Researcher: This site on DivK, a bacterial polar-differentiation response regulator, mixes tryptophan, leucine and isoleucine with histidine, serines and charged side chains. How does a nanobody cover the greasy parts while satisfying the polar ones?

The target is: MSKTRVLIVEDEPNIVESLSFILQRADFDIDTALDGAEALWRLHRQSYSALILDLMLPGISGFDVLRSIRSDKVLENLPVIVLTAKGQAADRKAAEATGATAFVTKPFSNEDVVERVRKLTGG

The starting nanobody is: EVQLVESGGGLVQPGGSLTLSCAASGFTIGDYVAAWYRQAPGKKRELVAYINGQGNTIYMKSVKGRFTISRDNAKNSVYLQMNSLRAEDTAVYYCAFVNSRTLAEYWGQGTLVTVSS

The two are predicted to dock like this:
């Protein structure tokens, strides 16, 4: 059986490394994108079971990425876990309105991330 | 045989306008995702504008409000209307199509846009 594949969209290398390590140990395949344009192109070139998305991306905003996903018939049901910083309640509210599936606040625990991804991917 | 033919590039003065066209043959653009990318000398290729099969559009921040991507499925074409052109818009512009369901991906040959006084 092929592993469940998750796309991480985040421009901070330490966060990408941490999430990749945590999820790979939990038996997920991981791809990464450093900005919204790369993320959109990867989403159309390969199937993913979930997306972990930082809204604070260079170039194209994470909100635009999320909005595009929810308006695309192929991607509209893709689970999206948004990474938020502490104290950004307005961004969380806006992401919920745009169609975010779940949230993880930075800094995050290994167990919380794995549990949320497993729950959303049926794993 | 799949072909993407870009046209409409050329030399234009700052503040001017150009319309790029990308006509597809050998497949039906239908609900393919379409995009325009550009590459200036010595720089990485970057997304300029994107339109999904349902008409949702995304623009890079530096072109938002000046450029408009559109699609015409009856003509099997996608367009980029470029207004208020600036020197930094000088680049080779490429159209691209991707089908998220089949993962088919097609690229044009590029058309040069030069913005110079």
């Amino acid at each position: 059986m092929s592993k469940t594949r998750v796309l991480i969209v985040e421009d901070e290398p330490n966060i990408v490394e941490s999430l990749s390590f945590i999820l790979q140990r939990a038996d997920f395949d991981i791809d990464t994108a450093l900005d919204g344009a790369e993320a959109l192109w990867r989403l159309h070139r390969q199937s993913y079971s979930a997306l972990i998305l930082d809204l604070m991306l260079p170039g194209i905003s994470g909100f635009d990425v999320l909005r595009s996903i929810r308006s695309d018939k192929v991607l509209e049901n893709l689970p999206v876990i948004v990474l938020t910083a502490k104290g950004q309640a307005a961004d969380r509210k806006a992401a919920e309105a745009t169609g975010a599936t779940a949230f993880v606040t930075k800094p995050f625990s290994n167990e919380d991330v794995v549990e949320r991804v497993r729950k959303l991917t049926g794993g | 045989e799949v072909q993407l033919v870009e046209s409409g590039g050329g030399l234009v003065q700052p503040g001017g306008s150009l319309t790029l066209s990308c006509a597809a043959s050998g497949f039906t653009i239908g609900d393919y995702v379409a995009a325009w990318y550009r590459q200036a000398p010595g720089k990485k290729r970057e997304l300029v504008a994107y339109i999904n099969g349902q008409g949702n559009t995304i623009y890079m921040k530096s072109v938002k409000g000046r450029f408009t991507i559109s699609r015409d499925n009856a003509k099997n074409s996608v367009y980029l209307q470029m207004n208020s052109l600036r020197a930094e818009d000088t680049a080779v512009y490429y159209c691209a199509f991707v089908n998220s369901r089949t993962l088919a991906e097609y690229w044009g040959q590029g058309t040069l846009v030069t913005v110079s006084s």

Modeller: Each mutant is compared with the parent sequence, the best design up to that point. Structures and outcomes alike come from computer prediction, with nothing measured in a laboratory. Numbering runs sequentially along each chain, without an antibody scheme.

Researcher: In the nanobody's CDR2, Tyr50 lies against DivK's Leu40 and His44 and hydrogen-bonds to His44 and Ser68. What does isoleucine in place of Tyr50 do?

Modeller: The mutant is predicted to bind worse. No reliable pose emerges, but isoleucine lacks both the ring and the hydroxyl, and either loss could matter.

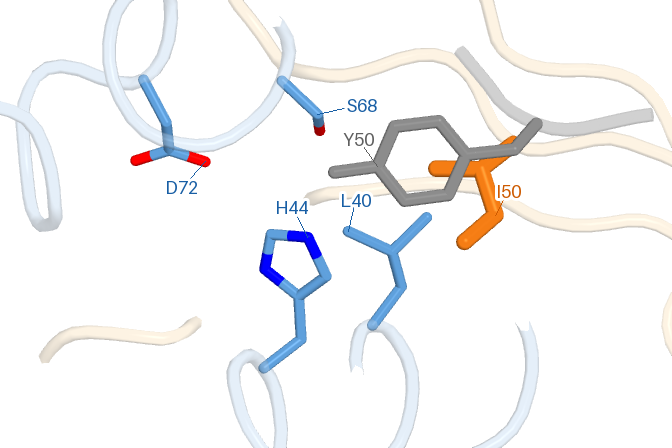
Isoleucine (orange) in place of Tyr50 (gray), with the target's Leu40, His44 and Ser68 in blue. Throughout, dashed lines are the polar contacts of just the one model drawn; the text goes by what most predictions agree on, which may be fewer bonds.

Researcher: Ile58, also in CDR2, nestles against the target's Leu40, Ile60 and Asp64. What about methionine in its place?

Modeller: It ranks far worse, and its placement is uncertain. The patch may prefer a compact, branched side chain to a long, flexible one.

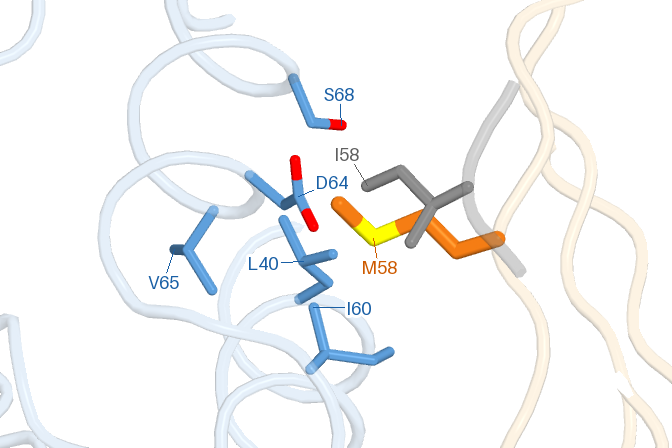
Methionine in place of Ile58, with DivK's Leu40, Ile60 and Asp64.

Researcher: And valine in place of Tyr50, the ring beside DivK's Leu40 and His44?

Modeller: The modelled interface deteriorates sharply, leaving no dependable geometry. Valine probably cannot span the space that tyrosine fills, and its side chain forms no hydrogen bonds.

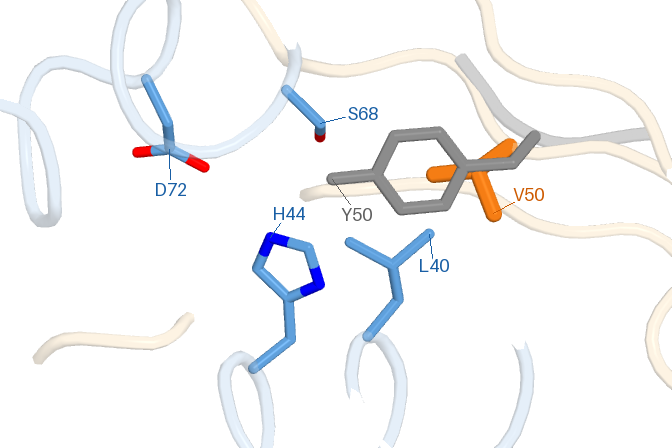
Valine in place of Tyr50, with DivK's Leu40, His44 and Ser68.

Researcher: In CDR3, Arg101 rests on the target's Val74. How does isoleucine fare there?

Modeller: It ranks worse. With the pose unresolved, I can only suggest that arginine's length or its tolerance of water suits this spot.

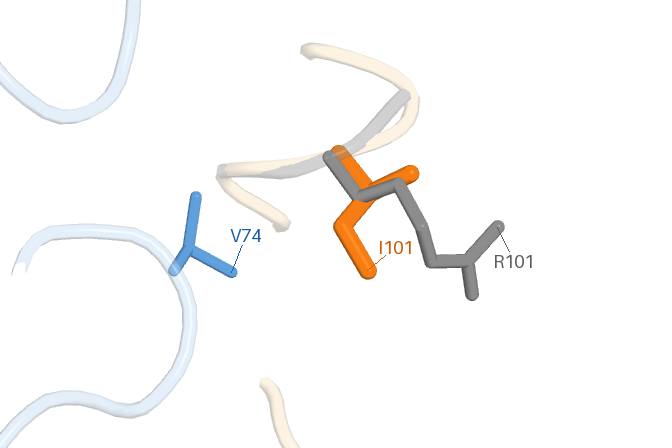
Isoleucine in place of Arg101, with DivK's Val74.

Researcher: Neighbouring Ser100 touches DivK's His44 and Val74 and hydrogen-bonds to the histidine. What follows from isoleucine in place of Ser100?

Modeller: Predicted binding is worse, and the new contacts cannot be trusted. Added bulk or the missing hydroxyl could be responsible.

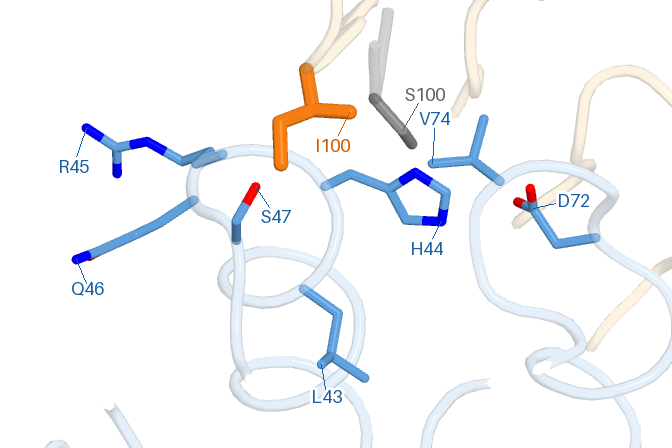
Isoleucine in place of Ser100, with DivK's His44 and Val74.

Researcher: Asn52 in CDR2 hydrogen-bonds to the target's Ser71. Suppose leucine takes its place.

Modeller: That mutant ranks far worse and has no well-defined pose. Leucine is similar in size but cannot make the bond, which suggests that polarity matters here.

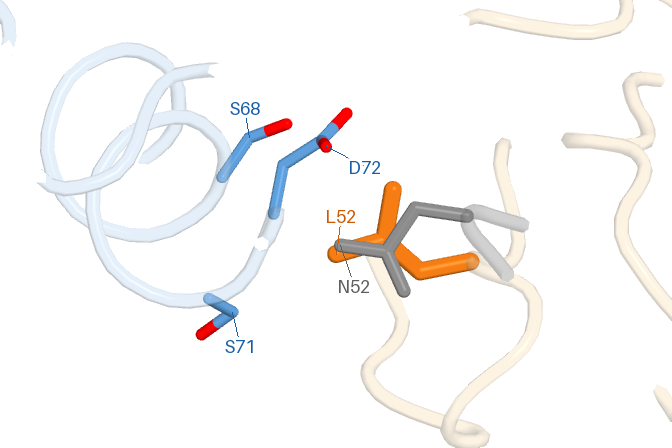
Leucine in place of Asn52, with DivK's Ser68, Ser71 and Asp72.

Researcher: What about alanine in place of Tyr50, given the tyrosine's contacts with DivK's Leu40, His44 and Ser68?

Modeller: It is predicted to bind far worse. The arrangement is uncertain, but a lone methyl group presumably leaves a gap where the ring sits in the parent sequence.

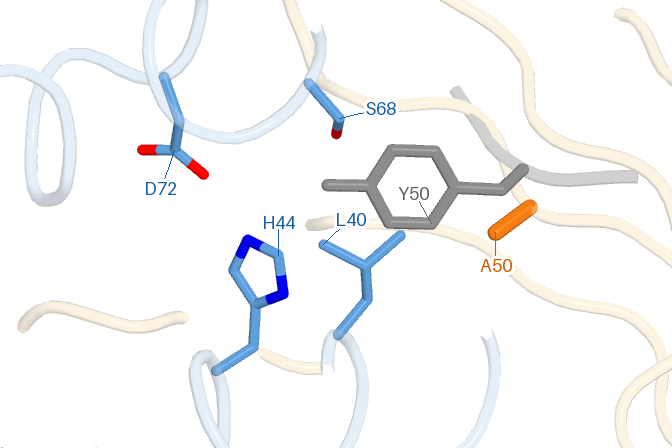
Alanine in place of Tyr50, with DivK's Leu40, His44 and Ser68.

Researcher: Leu103 in CDR3 leans on the target's Arg45. What does isoleucine do in its place?

Modeller: The ranking is essentially unchanged, so the starting design remains the parent sequence. Isoleucine only grazes DivK's Arg45 and Gln46. The binder's Ser100 trades its hydrogen bond to His44 for one between their backbones, and loses touch with Val74. Leucine's particular fit seems to count for little.

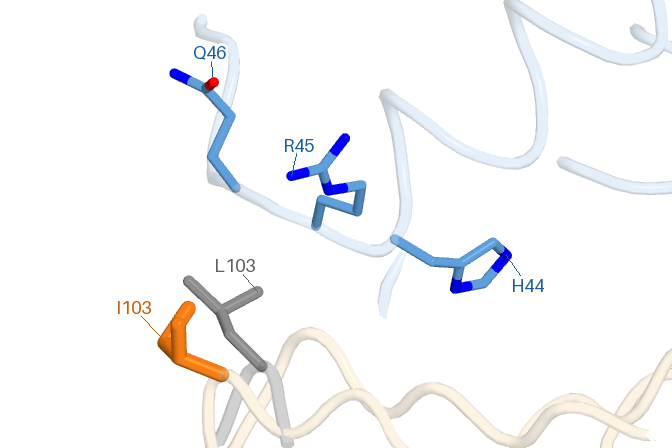
Isoleucine in place of Leu103, with DivK's His44, Arg45 and Gln46.

Researcher: Asn56 in CDR2 touches the target's Ser71. What happens with phenylalanine in place of Asn56?

Modeller: The modelled interface improves greatly, and this mutant becomes the parent sequence. The ring lies across DivK's Arg67, Ser68 and Ser71. The binder's Tyr50 now touches Ser68 without a hydrogen bond, and Ser100 no longer presses against His44. The gain probably comes from a broad, flat side chain covering more of the helix.

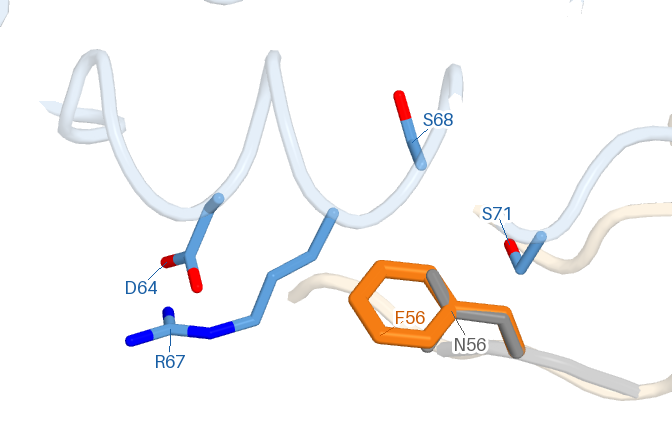
Phenylalanine in place of Asn56, with DivK's Arg67, Ser68 and Ser71.

Researcher: Val33 in CDR1 sits against DivK's His44. How does threonine in its place compare?

Modeller: It ranks worse. Threonine still meets His44, but the binder's Phe56 loses Ser71, and Tyr50 returns to hydrogen-bonding with Ser68. A hydroxyl replacing a methyl may unsettle the neighbouring packing.

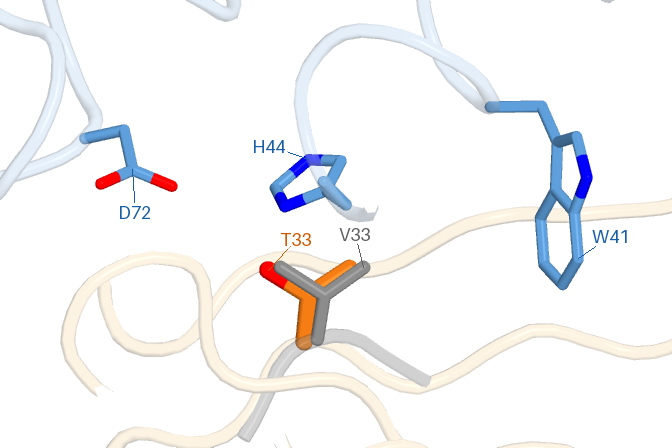
Threonine in place of Val33, with DivK's Trp41, His44 and Asp72.

Researcher: And serine in place of Phe56, which covers the target's Arg67, Ser68 and Ser71?

Modeller: That is predicted to bind far worse. Serine just brushes Ser71. The binder's Ile58 now reaches Ser68, and Tyr50 switches to a hydrogen bond with it, but neither appears to make up for the ring.

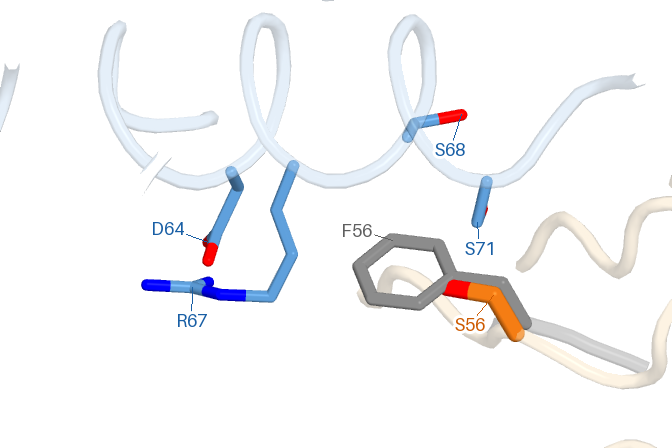
Serine in place of Phe56, with DivK's Arg67, Ser68 and Ser71.

Researcher: What about arginine in place of Asn52, the hydrogen-bond partner of DivK's Ser71?

Modeller: The modelled interface deteriorates severely, with no credible pose. Arginine can donate hydrogen bonds but is long and charged. Taken with leucine, it suggests that this position needs something both short and polar.

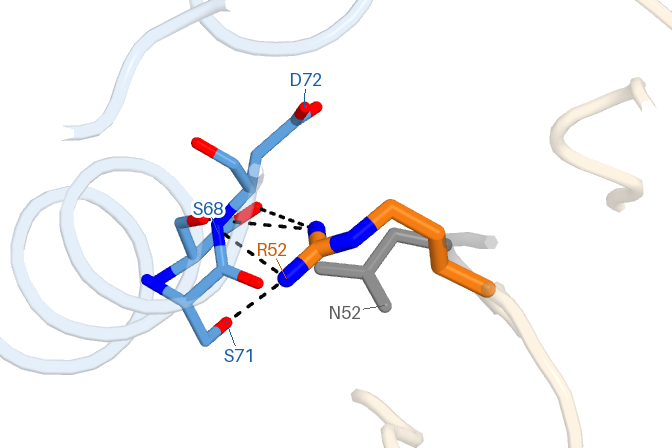
Arginine in place of Asn52, with DivK's Ser68, Ser71 and Asp72.

Researcher: Returning to the ring over the target's Arg67, Ser68 and Ser71, what does glutamine in place of Phe56 do?

Modeller: It ranks far worse, and its contacts cannot be assigned. Asparagine, serine and glutamine all trail phenylalanine, so a large nonpolar face probably matters more than reach alone.

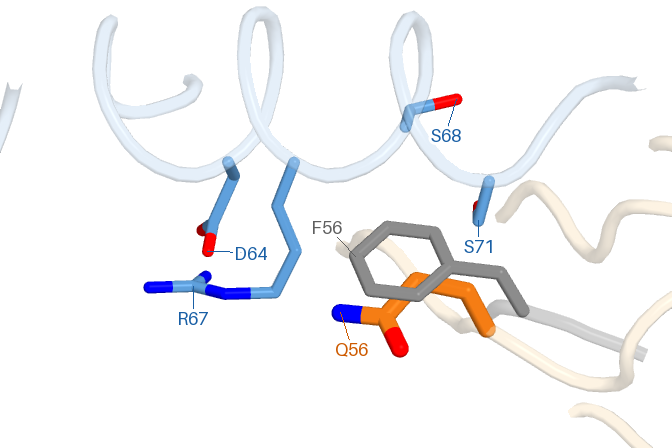
Glutamine in place of Phe56, with DivK's Arg67, Ser68 and Ser71.

Researcher: Leu103 still rests on DivK's Arg45. What if arginine takes the leucine's place?

Modeller: The mutant is predicted to bind better, and the substitution is carried forward. Arg103 keeps the Arg45 contact and extends to the target's Ser47, while Tyr50 loses its contact with Ser68. Two arginines can lie together despite their like charges, and the extra reach may explain the gain.

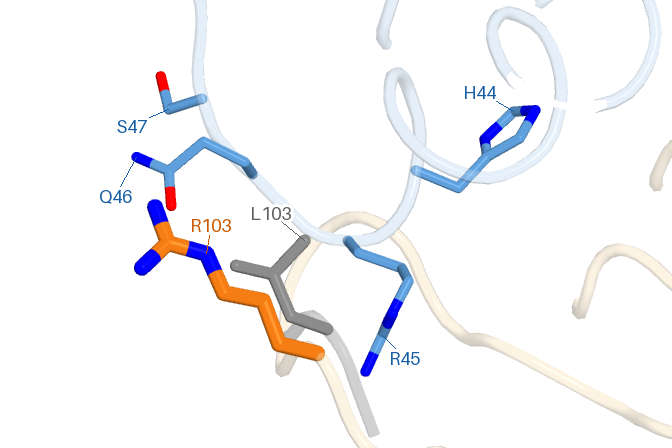
Arginine in place of Leu103, with DivK's Arg45, Gln46 and Ser47.

Researcher: How about tyrosine in place of Ile58, which meets the target's Leu40, Ile60 and Asp64?

Modeller: It ranks far worse. Tyrosine keeps Ile60 and Asp64 but loses Leu40. Hydrogen bonds appear from the binder's Tyr50 to Ser68 and from Arg103 to Ser47, without rescuing it. As with methionine, the likely problem is a poor match in shape.

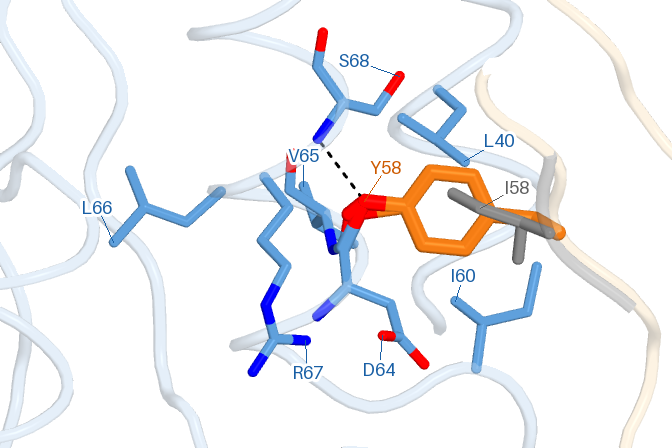
Tyrosine in place of Ile58, with DivK's Leu40, Ile60 and Asp64.

Researcher: In this parent sequence, Val98 of CDR3 touches DivK's Trp41, His44 and Arg45. What does leucine do there?

Modeller: The modelled interface deteriorates. Leucine touches the same residues, so the contacts do not explain the result.

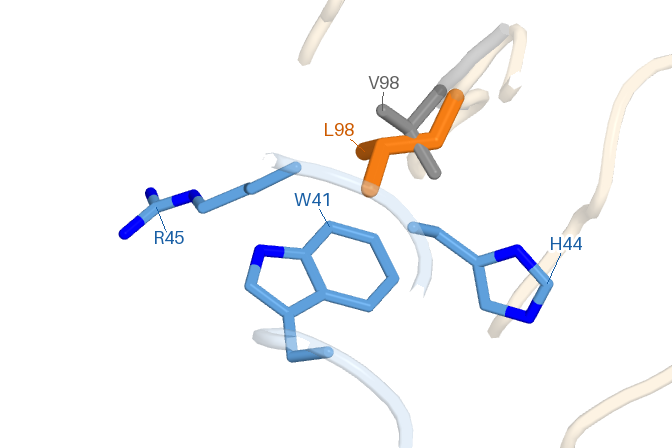
Leucine in place of Val98, with DivK's Trp41, His44 and Arg45.

Researcher: Ala35 in CDR1 currently contacts the target's Trp41. What about phenylalanine in place of Ala35?

Modeller: It ranks better and joins the parent sequence. The ring reaches DivK's Leu40 as well as Trp41. Elsewhere, Tyr50 regains its contact with Ser68, and Arg103 gains a backbone hydrogen bond to Arg45. Trp41 loses its contact with the binder's Ala96 and a hydrogen bond with Glu105. Fuller coverage of the hydrophobic patch plausibly outweighs those losses.

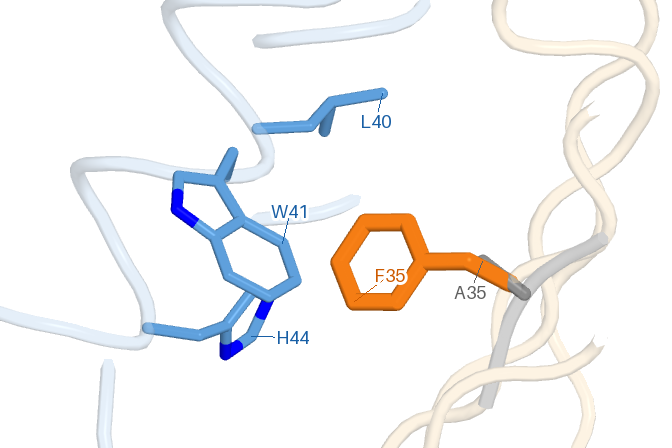
Phenylalanine in place of Ala35, with DivK's Leu40, Trp41 and His44.

Researcher: With Phe35 present, Val98 still meets the target's Trp41, His44 and Arg45. How does leucine in place of Val98 fare now?

Modeller: It ranks about level, so valine stays. Leucine keeps those contacts, while Arg103 loses its backbone hydrogen bond to Arg45. The cost of this substitution seems to depend on its surroundings, though it helps in neither background.

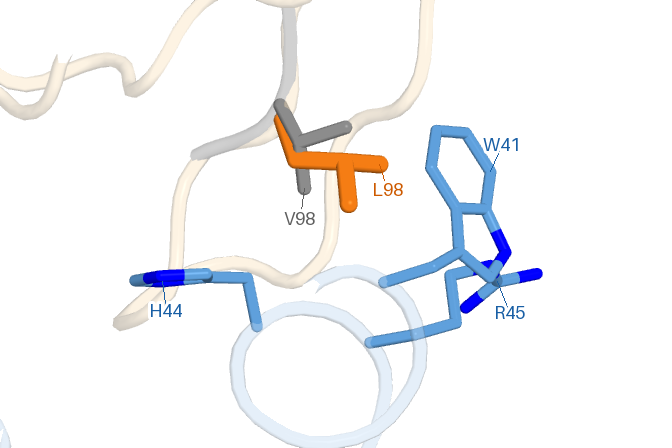
Leucine in place of Val98, shown beside DivK's Trp41, His44 and Arg45.

Researcher: Which design ranks best overall?

Modeller: The one with phenylalanine in place of Ala35, phenylalanine in place of Asn56 and arginine in place of Leu103. It is predicted to bind far better than the start, and its interface is modelled with confidence.

Its sequence is: EVQLVESGGGLVQPGGSLTLSCAASGFTIGDYVAFWYRQAPGKKRELVAYINGQGFTIYMKSVKGRFTISRDNAKNSVYLQMNSLRAEDTAVYYCAFVNSRTRAEYWGQGTLVTVSS

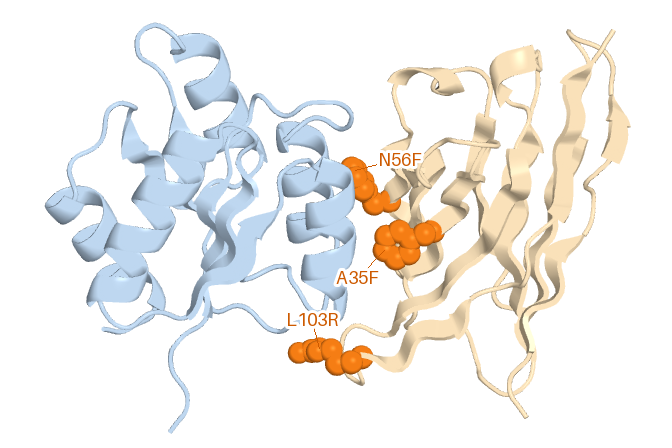
The whole final complex, with DivK pale blue, the nanobody pale orange and the substituted side chains Phe35, Phe56 and Arg103 as orange spheres.

Researcher: What does this target want from a binder, then?

Modeller: The predictions favor aromatic faces laid over its helices: Phe56 across Arg67, Ser68 and Ser71, Phe35 against Leu40 and Trp41, and Tyr50 against Leu40 and His44, with a hydrogen bond to the histidine. Between these rings they favor compact, branched hydrophobic side chains, namely the binder's Val33, Ile58 and, less firmly, Val98.

They also favor short polar residues where Asn52 bonds to DivK's Ser71 and Ser100 to its His44, and long arginines at binder positions 101 and 103, reaching the target's loops at Val74 and Ser47. The binder's Tyr37, Glu105 and Trp107 surround Trp41, and Glu105 forms a salt bridge with Arg45, although no mutant tests their importance.

The changes to avoid, on these predictions, are smaller aliphatic residues at 50, small or flexible polar ones at 56, longer or bulkier ones at 58, a hydroxyl at 33, leucine or arginine at 52, and isoleucine at 100 or 101. Extra bulk appears to pay where it covers more of DivK while preserving the fit already there.